# Fitting a minibinder to a YbjN domain

A binder for the YbjN domain-containing protein of *Rhodopirellula baltica* must deal with a mixed surface, where aromatic and aliphatic side chains lie beside acidic and basic ones. Covering the nonpolar groups releases water, but burying a polar group without a partner carries a cost.

Target sequence: MEPFVPAIWNVLHDGGIQRIEGTIPGDIHVHVSIEYLRERFGDEGDTIIVTLFDCDVFSHRLNNAEHAVSDLTAIANESLTILSTEMEGPLCRVFTGVGVLEVRCDGGAISLDSGRNVSLEELISVAEAYLDEWELRSKSSR

Starting binder, 81 residues: LRQEIYNTLFDQAPAKFLNFARSTVVKGKAPEDLIGMSFEAGYIKLLNEAADEMIAAGYDEEIVEEVAPLVLEAYRSSFPK

Modelled complex:
């Protein structure tokens, strides 16, 4: 069984981080643009929000950089893409293609920018449905 | 023989991609050699691996290398965004 927080990041693969709200230490709200998942919900809006509870680490280190950046506005301005994740003890490492985002928190939740709460199971099911449809489209596009 | 190569790649590359995407999104674990790759970058890598497998199986390398970009172009607008 996958740990809950890494699974949130994994289901948002190829998503773009657009905005980050909150304080460290504290709760962090990460607004993710991910059209192929978000559009499958009928609610008005265009982002999925990841809320991370009681974060005491949230920083991004560019490849080859000596130091990580912890300023949330600076991180959001990088327009990072969510890729693979791995755990290093209690630390969740999210690969971004240009670096690694490191997160340590006491859990997370998913919602839409409409205010609707979404379970991890529901989001994974939506992603599965998309990939099943992608498979059908790929066979018909010859 | 050109059409056979096209059809084979057109079948194999999406299958490899779906395995990558499902492993990442549903099972929460990207394949080791695809860690840190976008869906598009992963697809390109997997298409190239399928092409290499065809060459190793004895298909004409020049034809395989000519055809593979055509398969990629056919899928260009289909990647998750």
């Amino acid at each position: 069984m996958e740990p809950f927080v890494p699974a949130i990041w994994n289901v948002l693969h190829d998503g773009g981080i657009q905005r980050i709200e909150g304080t460290i230490p504290g709760d962090i709200h990460v607004h993710v643009s991910i059209e192929y998942l978000r559009e499958r919900f009928g609610d008005e809006g265009d982002t999925i929000i990841v809320t991370l509870f009681d974060c005491d680490v949230f920083s991004h280190r560019l490849n080859n950089a000596e130091h990580a950046v912890s300023d949330l506005t600076a991180i959001a301005n990088e327009s990072l893409t969510i890729l693979s994740t791995e755990m290093e003890g209690p630390l969740c490492r999210v690969f971004t293609g240009v670096g690694v985002l490191e997160v340590r928190c006491d859990g997370g939740a998913i919602s839409l920018d409409s205010g609707r709460n979404v379970s991890l199971e529901e989001l994974i099911s939506v992603a599965e449905a998309y990939l099943d449809e992608w498979e059908l489209r790929s066979k018909s596009s010859r | 023989l050109r059409q056979e190569i096209y059809n084979t790649l057109f079948d194999q590359a999406p299958a490899k991609f779906l395995n990558f995407a499902r492993s990442t999104v549903v099972k929460g674990k990207a394949p080791e050699d695809l860690i840190g790759m976008s869906f598009e970058a992963g697809y390109i890598k997997l298409l190239n691996e399928a092409a290499d497998e065809m060459i190793a199986a004895g298909y004409d390398e020049e034809i395989v290398e000519e055809v593979a970009p055509l398969v990629l172009e056919a899928y260009r607008s289909s990647f998750p965004k």

All structures and outcomes here are computational predictions, and none has been measured experimentally.

Binder helix 1 runs along the target helix bearing L131 and W134, a loop and helix 2 meet target H13, D14 and S84, and helix 3 and the tail approach target Y36, Y130 and W134. Each mutant is compared with the parent sequence, the best design up to that point. Changes always refer to the binder.

## R22N

R22, in helix 1, forms salt bridges with target D132 and E135. With asparagine there, the modelled interface is about as good, and the parent sequence stays. N22 only grazes target L131. The salt bridges appear dispensable, perhaps because water competes for these charges.

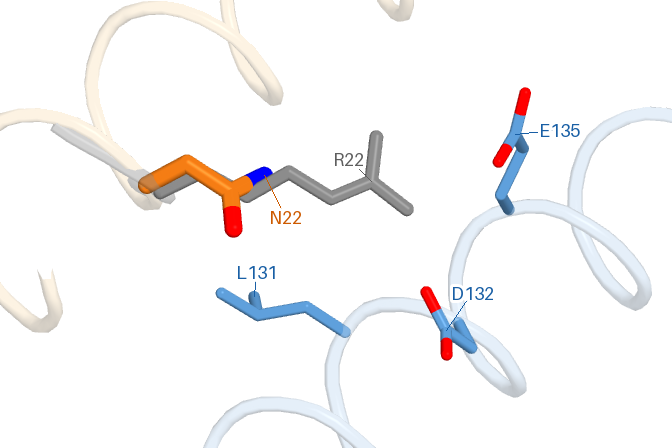
R22N near target L131, D132 and E135, with the old side chain gray, the new one orange and target residues blue. Dashes in these pictures mark polar contacts in a single prediction; only those that persist from model to model count as bonds in the text.

## V25I and Y75F

V25, in helix 1, touches target V11. Y75, in helix 3, lies against target W134 and S138 and hydrogen-bonds to the S138 backbone. The modelled interface improves, and this mutant becomes the parent sequence.

I25 reaches target A127 as well as V11, while F75 retains only W134. Binder S78 now hydrogen-bonds to W134, and binder F79 settles against target Y130 and L131. Better nonpolar packing may explain the gain, though neither change can be credited separately.

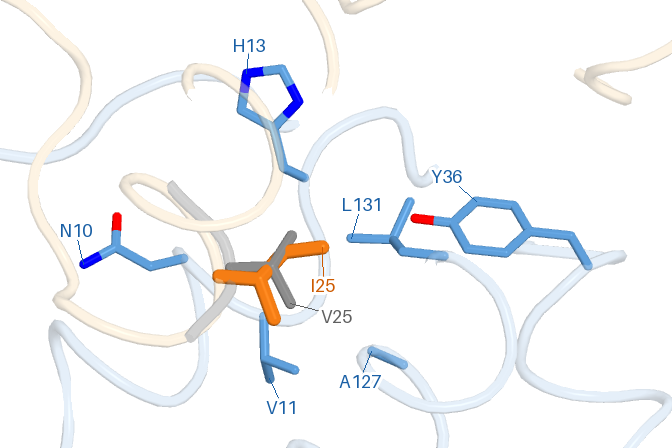
V25I among target N10, V11, H13, Y36, A127 and L131.

## F10G, F39Y and E40Q

F10, in helix 1, rests against target R142. In helix 2, F39 contacts target H13 and D14, and E40 brushes D14. The mutant is a far poorer predicted binder and is set aside.

The binder shifts position, and G10 offers R142 only a backbone hydrogen bond. Y39 and Q40 keep their predecessors' contacts. Glycine, which removes the ring and tends to weaken helices, is a plausible but unproven cause.

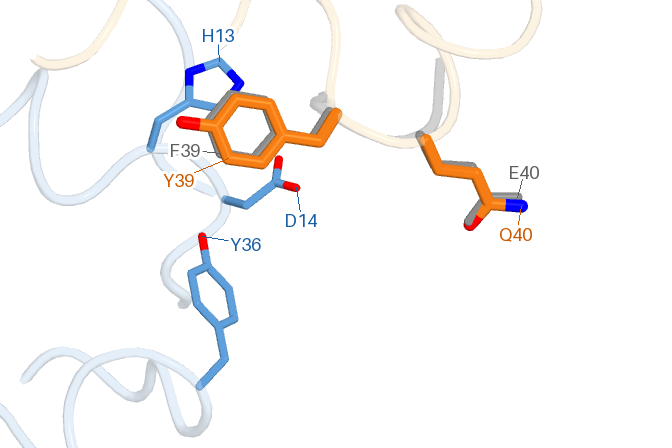
F39Y and E40Q near target H13, D14 and Y36.

## F10H

Here the ring beside target R142 is changed alone. The result is a better predicted binder, and H10 enters the parent sequence. Histidine keeps the same contact, so no new interaction explains the gain. A smaller, more polar ring may suit this charged neighborhood.

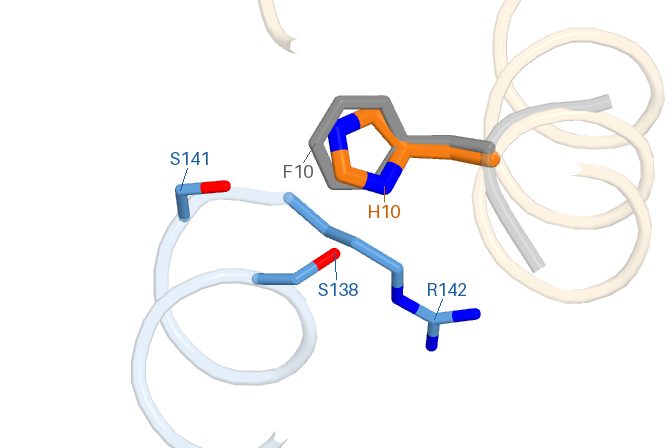
F10H beside target S138, S141 and R142.

## R22Q and F79H

R22 pairs with target D132 and E135, while F79, in the tail, covers target Y130, L131 and W134. The modelled interface deteriorates, so neither change is kept.

Q22 merely skims L131. H79 contacts target Y36 and hydrogen-bonds to Y130, but leaves L131 and W134. Since R22N is tolerated, the lost nonpolar coverage at 79 is the likelier cause.

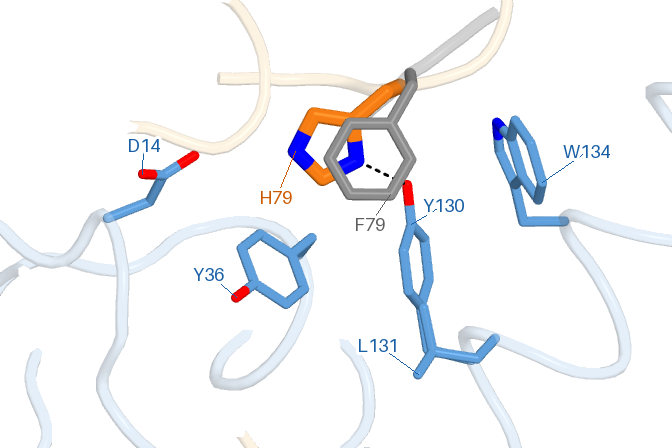
F79H with target D14, Y36, Y130, L131 and W134.

## N7H, H10W and R22L

All three positions lie in helix 1: N7 and H10 touch target R142, and R22 bridges to target D132 and E135. The modelled interface deteriorates sharply, leaving the parent sequence in place.

H7 hydrogen-bonds to R142, W10 bonds to the target S138 backbone, and L22 meets target L131. However, binder L18 loses target W134. The bulky tryptophan may disturb the seating of the helix, although its effect is not isolated.

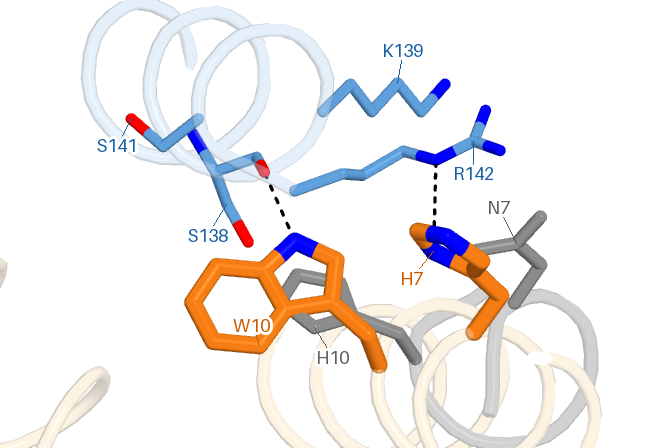
H10W and N7H near target S138, K139, S141 and R142.

## K27L and K81S

K27, in helix 1, has no lasting target contact, and the terminal K81 bonds through its backbone to target Y130. Predicted binding is essentially unchanged, and the lysines stay. L27 also makes no stable contact, while the S81 backbone bonds to target Y130 and R137. Neither side chain seems to contribute much.

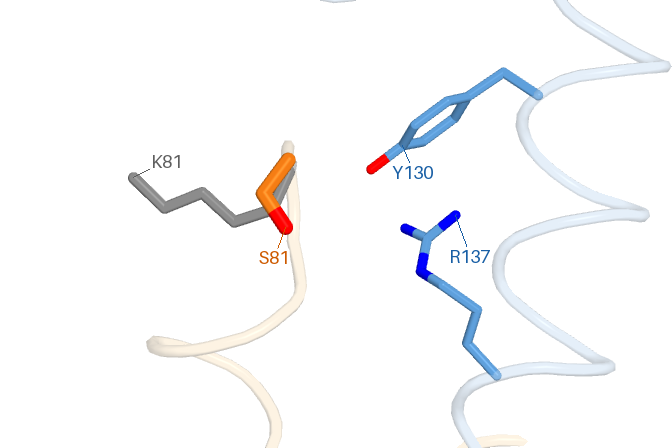
K81S beside target Y130 and R137.

## L18H

L18, in helix 1, nestles among target L131, W134 and E135. Histidine makes a much poorer predicted binder and is not retained.

H18 gains a hydrogen bond to target D132 but loses W134. Elsewhere, binder R22 trades target E135 for E128, and binder G28 and I35 lose target N10 and F95, respectively. The new bond probably cannot repay the cost of placing a polar ring in a hydrophobic patch.

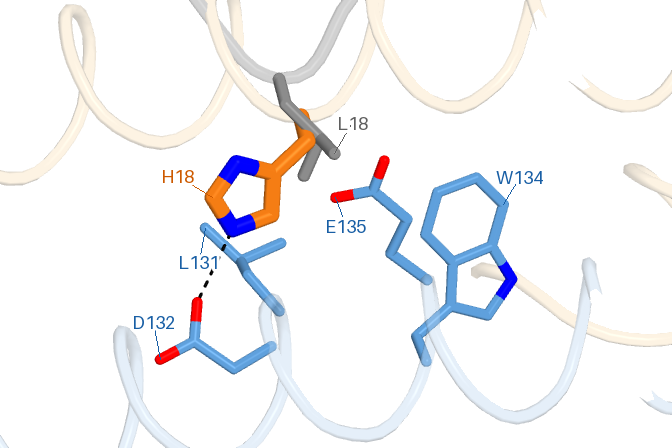
L18H among target L131, D132, W134 and E135.

## L34F

L34, in the loop after helix 1, makes only glancing contact with target S84. The modelled interface deteriorates greatly, and leucine stays. F34 is just as peripheral, so the contacts do not explain the loss. The larger ring might disturb the binder's own packing.

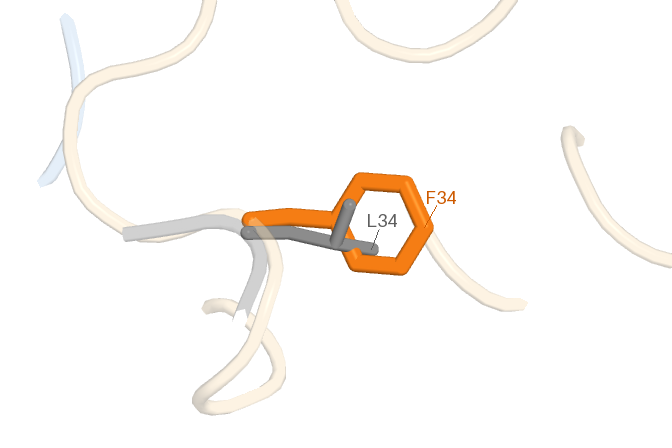
L34F, with no target residue near enough to be drawn.

## P14N, I25A and P80G

In helix 1, P14 touches target W134, and I25 touches target V11 and A127. P80, in the tail, lies against target Y36. This mutant is a better predicted binder, and all three changes join the parent sequence.

N14 keeps W134 and adds a hydrogen bond to target S138, while the G80 backbone bonds to target Y130. A25 has only faint contacts, but binder V26 gains target I124 and binder F79 gains Y36. Removing the prolines may let the helix and tail settle more favorably, though the contributions cannot be separated. A large side chain at 25 appears unnecessary in this setting.

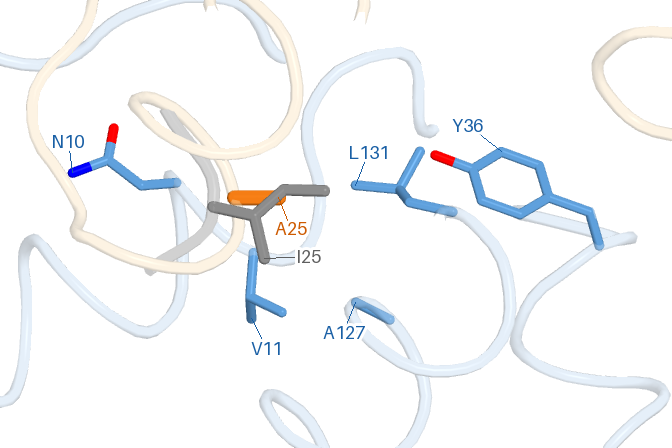
I25A near target N10, V11, Y36, A127 and L131.

## F20I and F39L

F20, in helix 1, brushes target H13, and F39 lies against target H13 and D14. The modelled interface deteriorates, and both rings are retained. I20 has no lasting target contact, L39 keeps the same partners, and binder T24 slips from H13 to target N10. Aromatic side chains may support the packing around H13 better.

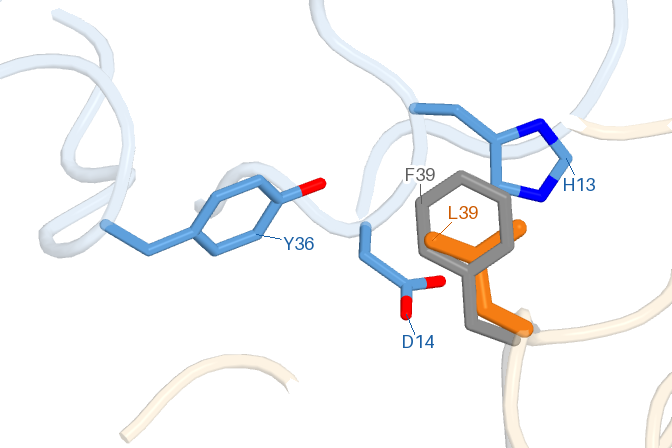
F39L with target H13, D14 and Y36.

## H10K and F79P

H10 contacts target S138 and R142, while F79 spans target Y36, Y130, L131 and W134. Together the changes give a poorer predicted binder, and the parent sequence stands.

K10 hydrogen-bonds to target S141, and P79 has only a backbone bond to target R137. Binder N14 and S78 also lose hydrogen bonds. Uncovering the aromatic patch or placing a positive charge near R142 could each be responsible.

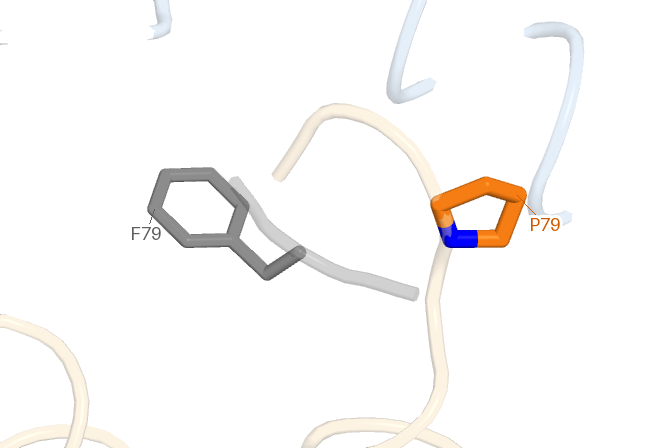
F79P, with the old binder overlaid on the new pose and no target residue near enough to be drawn.

## F79Y

This change adds a hydroxyl to the ring spanning target Y36, Y130, L131 and W134. The modelled interface holds level, so F79 stays. Y79 preserves that packing and hydrogen-bonds to Y36. The ring seems to matter more than the added bond, which may simply replace one to water.

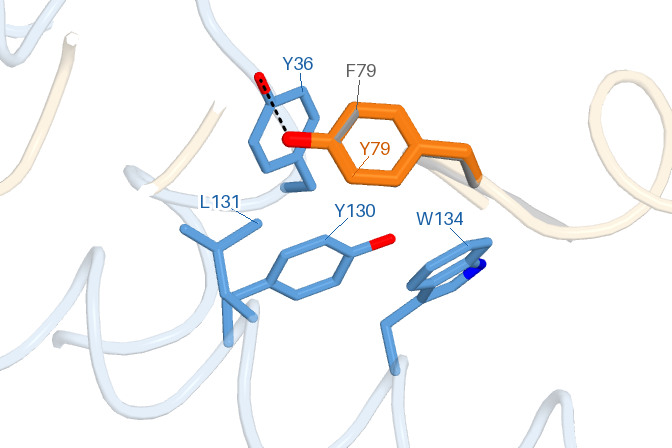
F79Y among target Y36, Y130, L131 and W134.

## R22F, T24F and G36R

In helix 1, R22 pairs with target D132 and E135, and T24 touches target H13. The loop residue G36 bonds through its backbone to target S84. The mutant is a poorer predicted binder and is dropped.

F22 meets target E128 and L131, F24 meets target N10 and H13, and R36 forms a salt bridge with target E86 and touches F95. The glycine's bond to S84 is gone, although the binder I35 backbone acquires one. Loop strain or rings in polar surroundings may outweigh the new contacts.

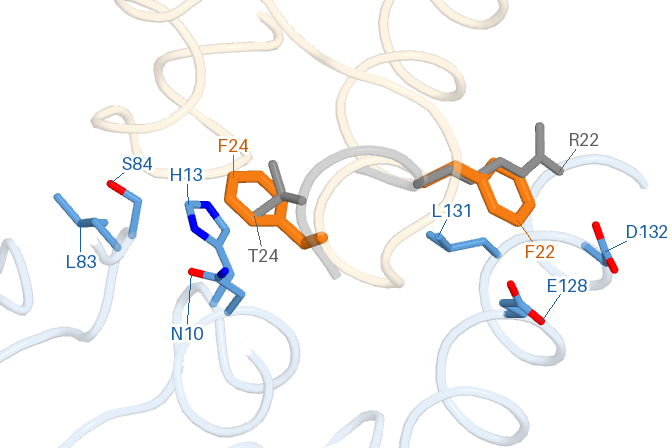
T24F and R22F with target N10, H13, L83, S84, E128, L131 and D132.

## A21P, I35L and F79M

A21, in helix 1, touches target L131, the loop residue I35 contacts target S84 and F95, and F79 covers the aromatic patch. The modelled interface deteriorates severely, and none of the changes is kept.

P21 and L35 retain their partners. M79 packs only against target W134, with a backbone bond to Y130, while binder N14 loses target W134 and S138. Proline may distort helix 1, compounding the loss of the ring.

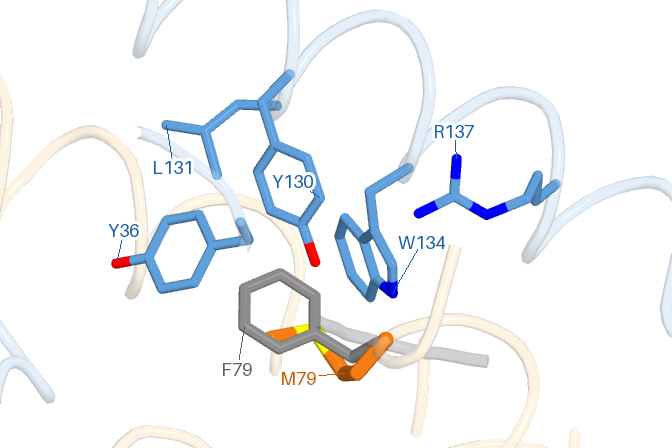
F79M near target Y36, Y130, L131, W134 and R137.

## T24R and F39Y

T24 touches target H13, and F39 contacts target H13 and D14. Predicted binding is about the same, and the parent sequence is unchanged.

R24 hydrogen-bonds to target N10, H13 and the L83 backbone, and Y39 behaves like phenylalanine. The cost of immobilizing and desolvating arginine may offset its bonds. Tyrosine's tolerance here suggests that it is not the main problem in the earlier F10G combination.

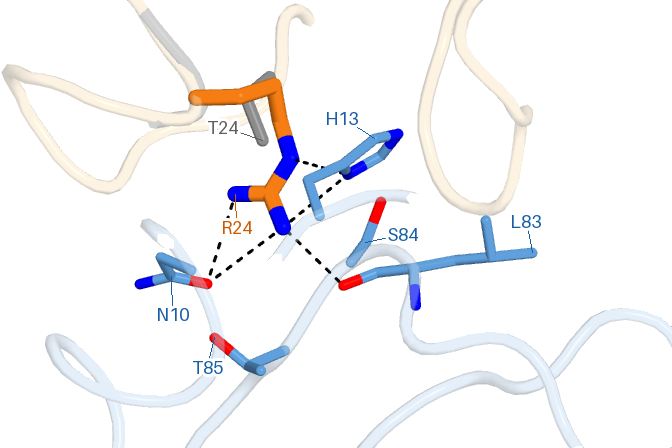
T24R among target N10, H13, L83, S84 and T85.

## What this target wants

The best design carries F10H, P14N, V25A, Y75F and P80G. It is a far better predicted binder than the start, and its interface is modelled with confidence.

Final sequence: LRQEIYNTLHDQANAKFLNFARSTAVKGKAPEDLIGMSFEAGYIKLLNEAADEMIAAGYDEEIVEEVAPLVLEAFRSSFGK

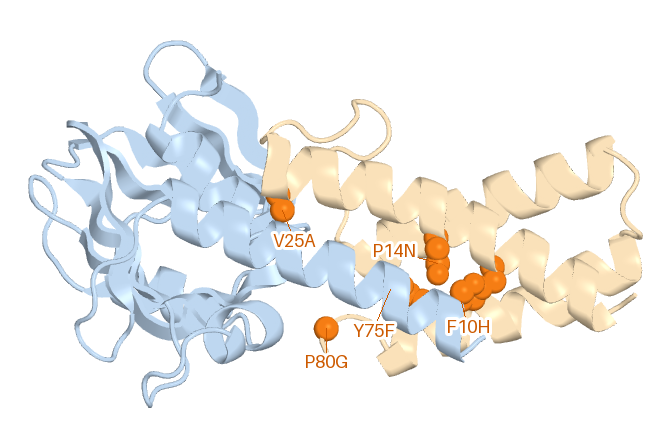
The final complex, with the target pale blue, the binder pale orange and side chains that differ from the start shown as orange spheres.

The predictions favor nonpolar coverage of target L131 and W134, supplied by binder F17, L18, A21 and F75, with phenylalanine or tyrosine at 79 extending it to target Y36 and Y130. Near target S138 and R142, they favor histidine at binder position 10, accompanied by N14 and a salt bridge from D11. An aromatic ring at binder position 39 appears to suit target H13 and D14, while backbone bonds from binder G28, G36 and M37 hold the loop against the target.

The models argue against histidine at binder position 18 and phenylalanine at 34. Less directly, they disfavor proline at 21 and histidine, proline or methionine at 79. Binder positions 22, 24, 27 and 81 allow some variation, and extra hydrogen bonds or salt bridges do not reliably improve predicted binding.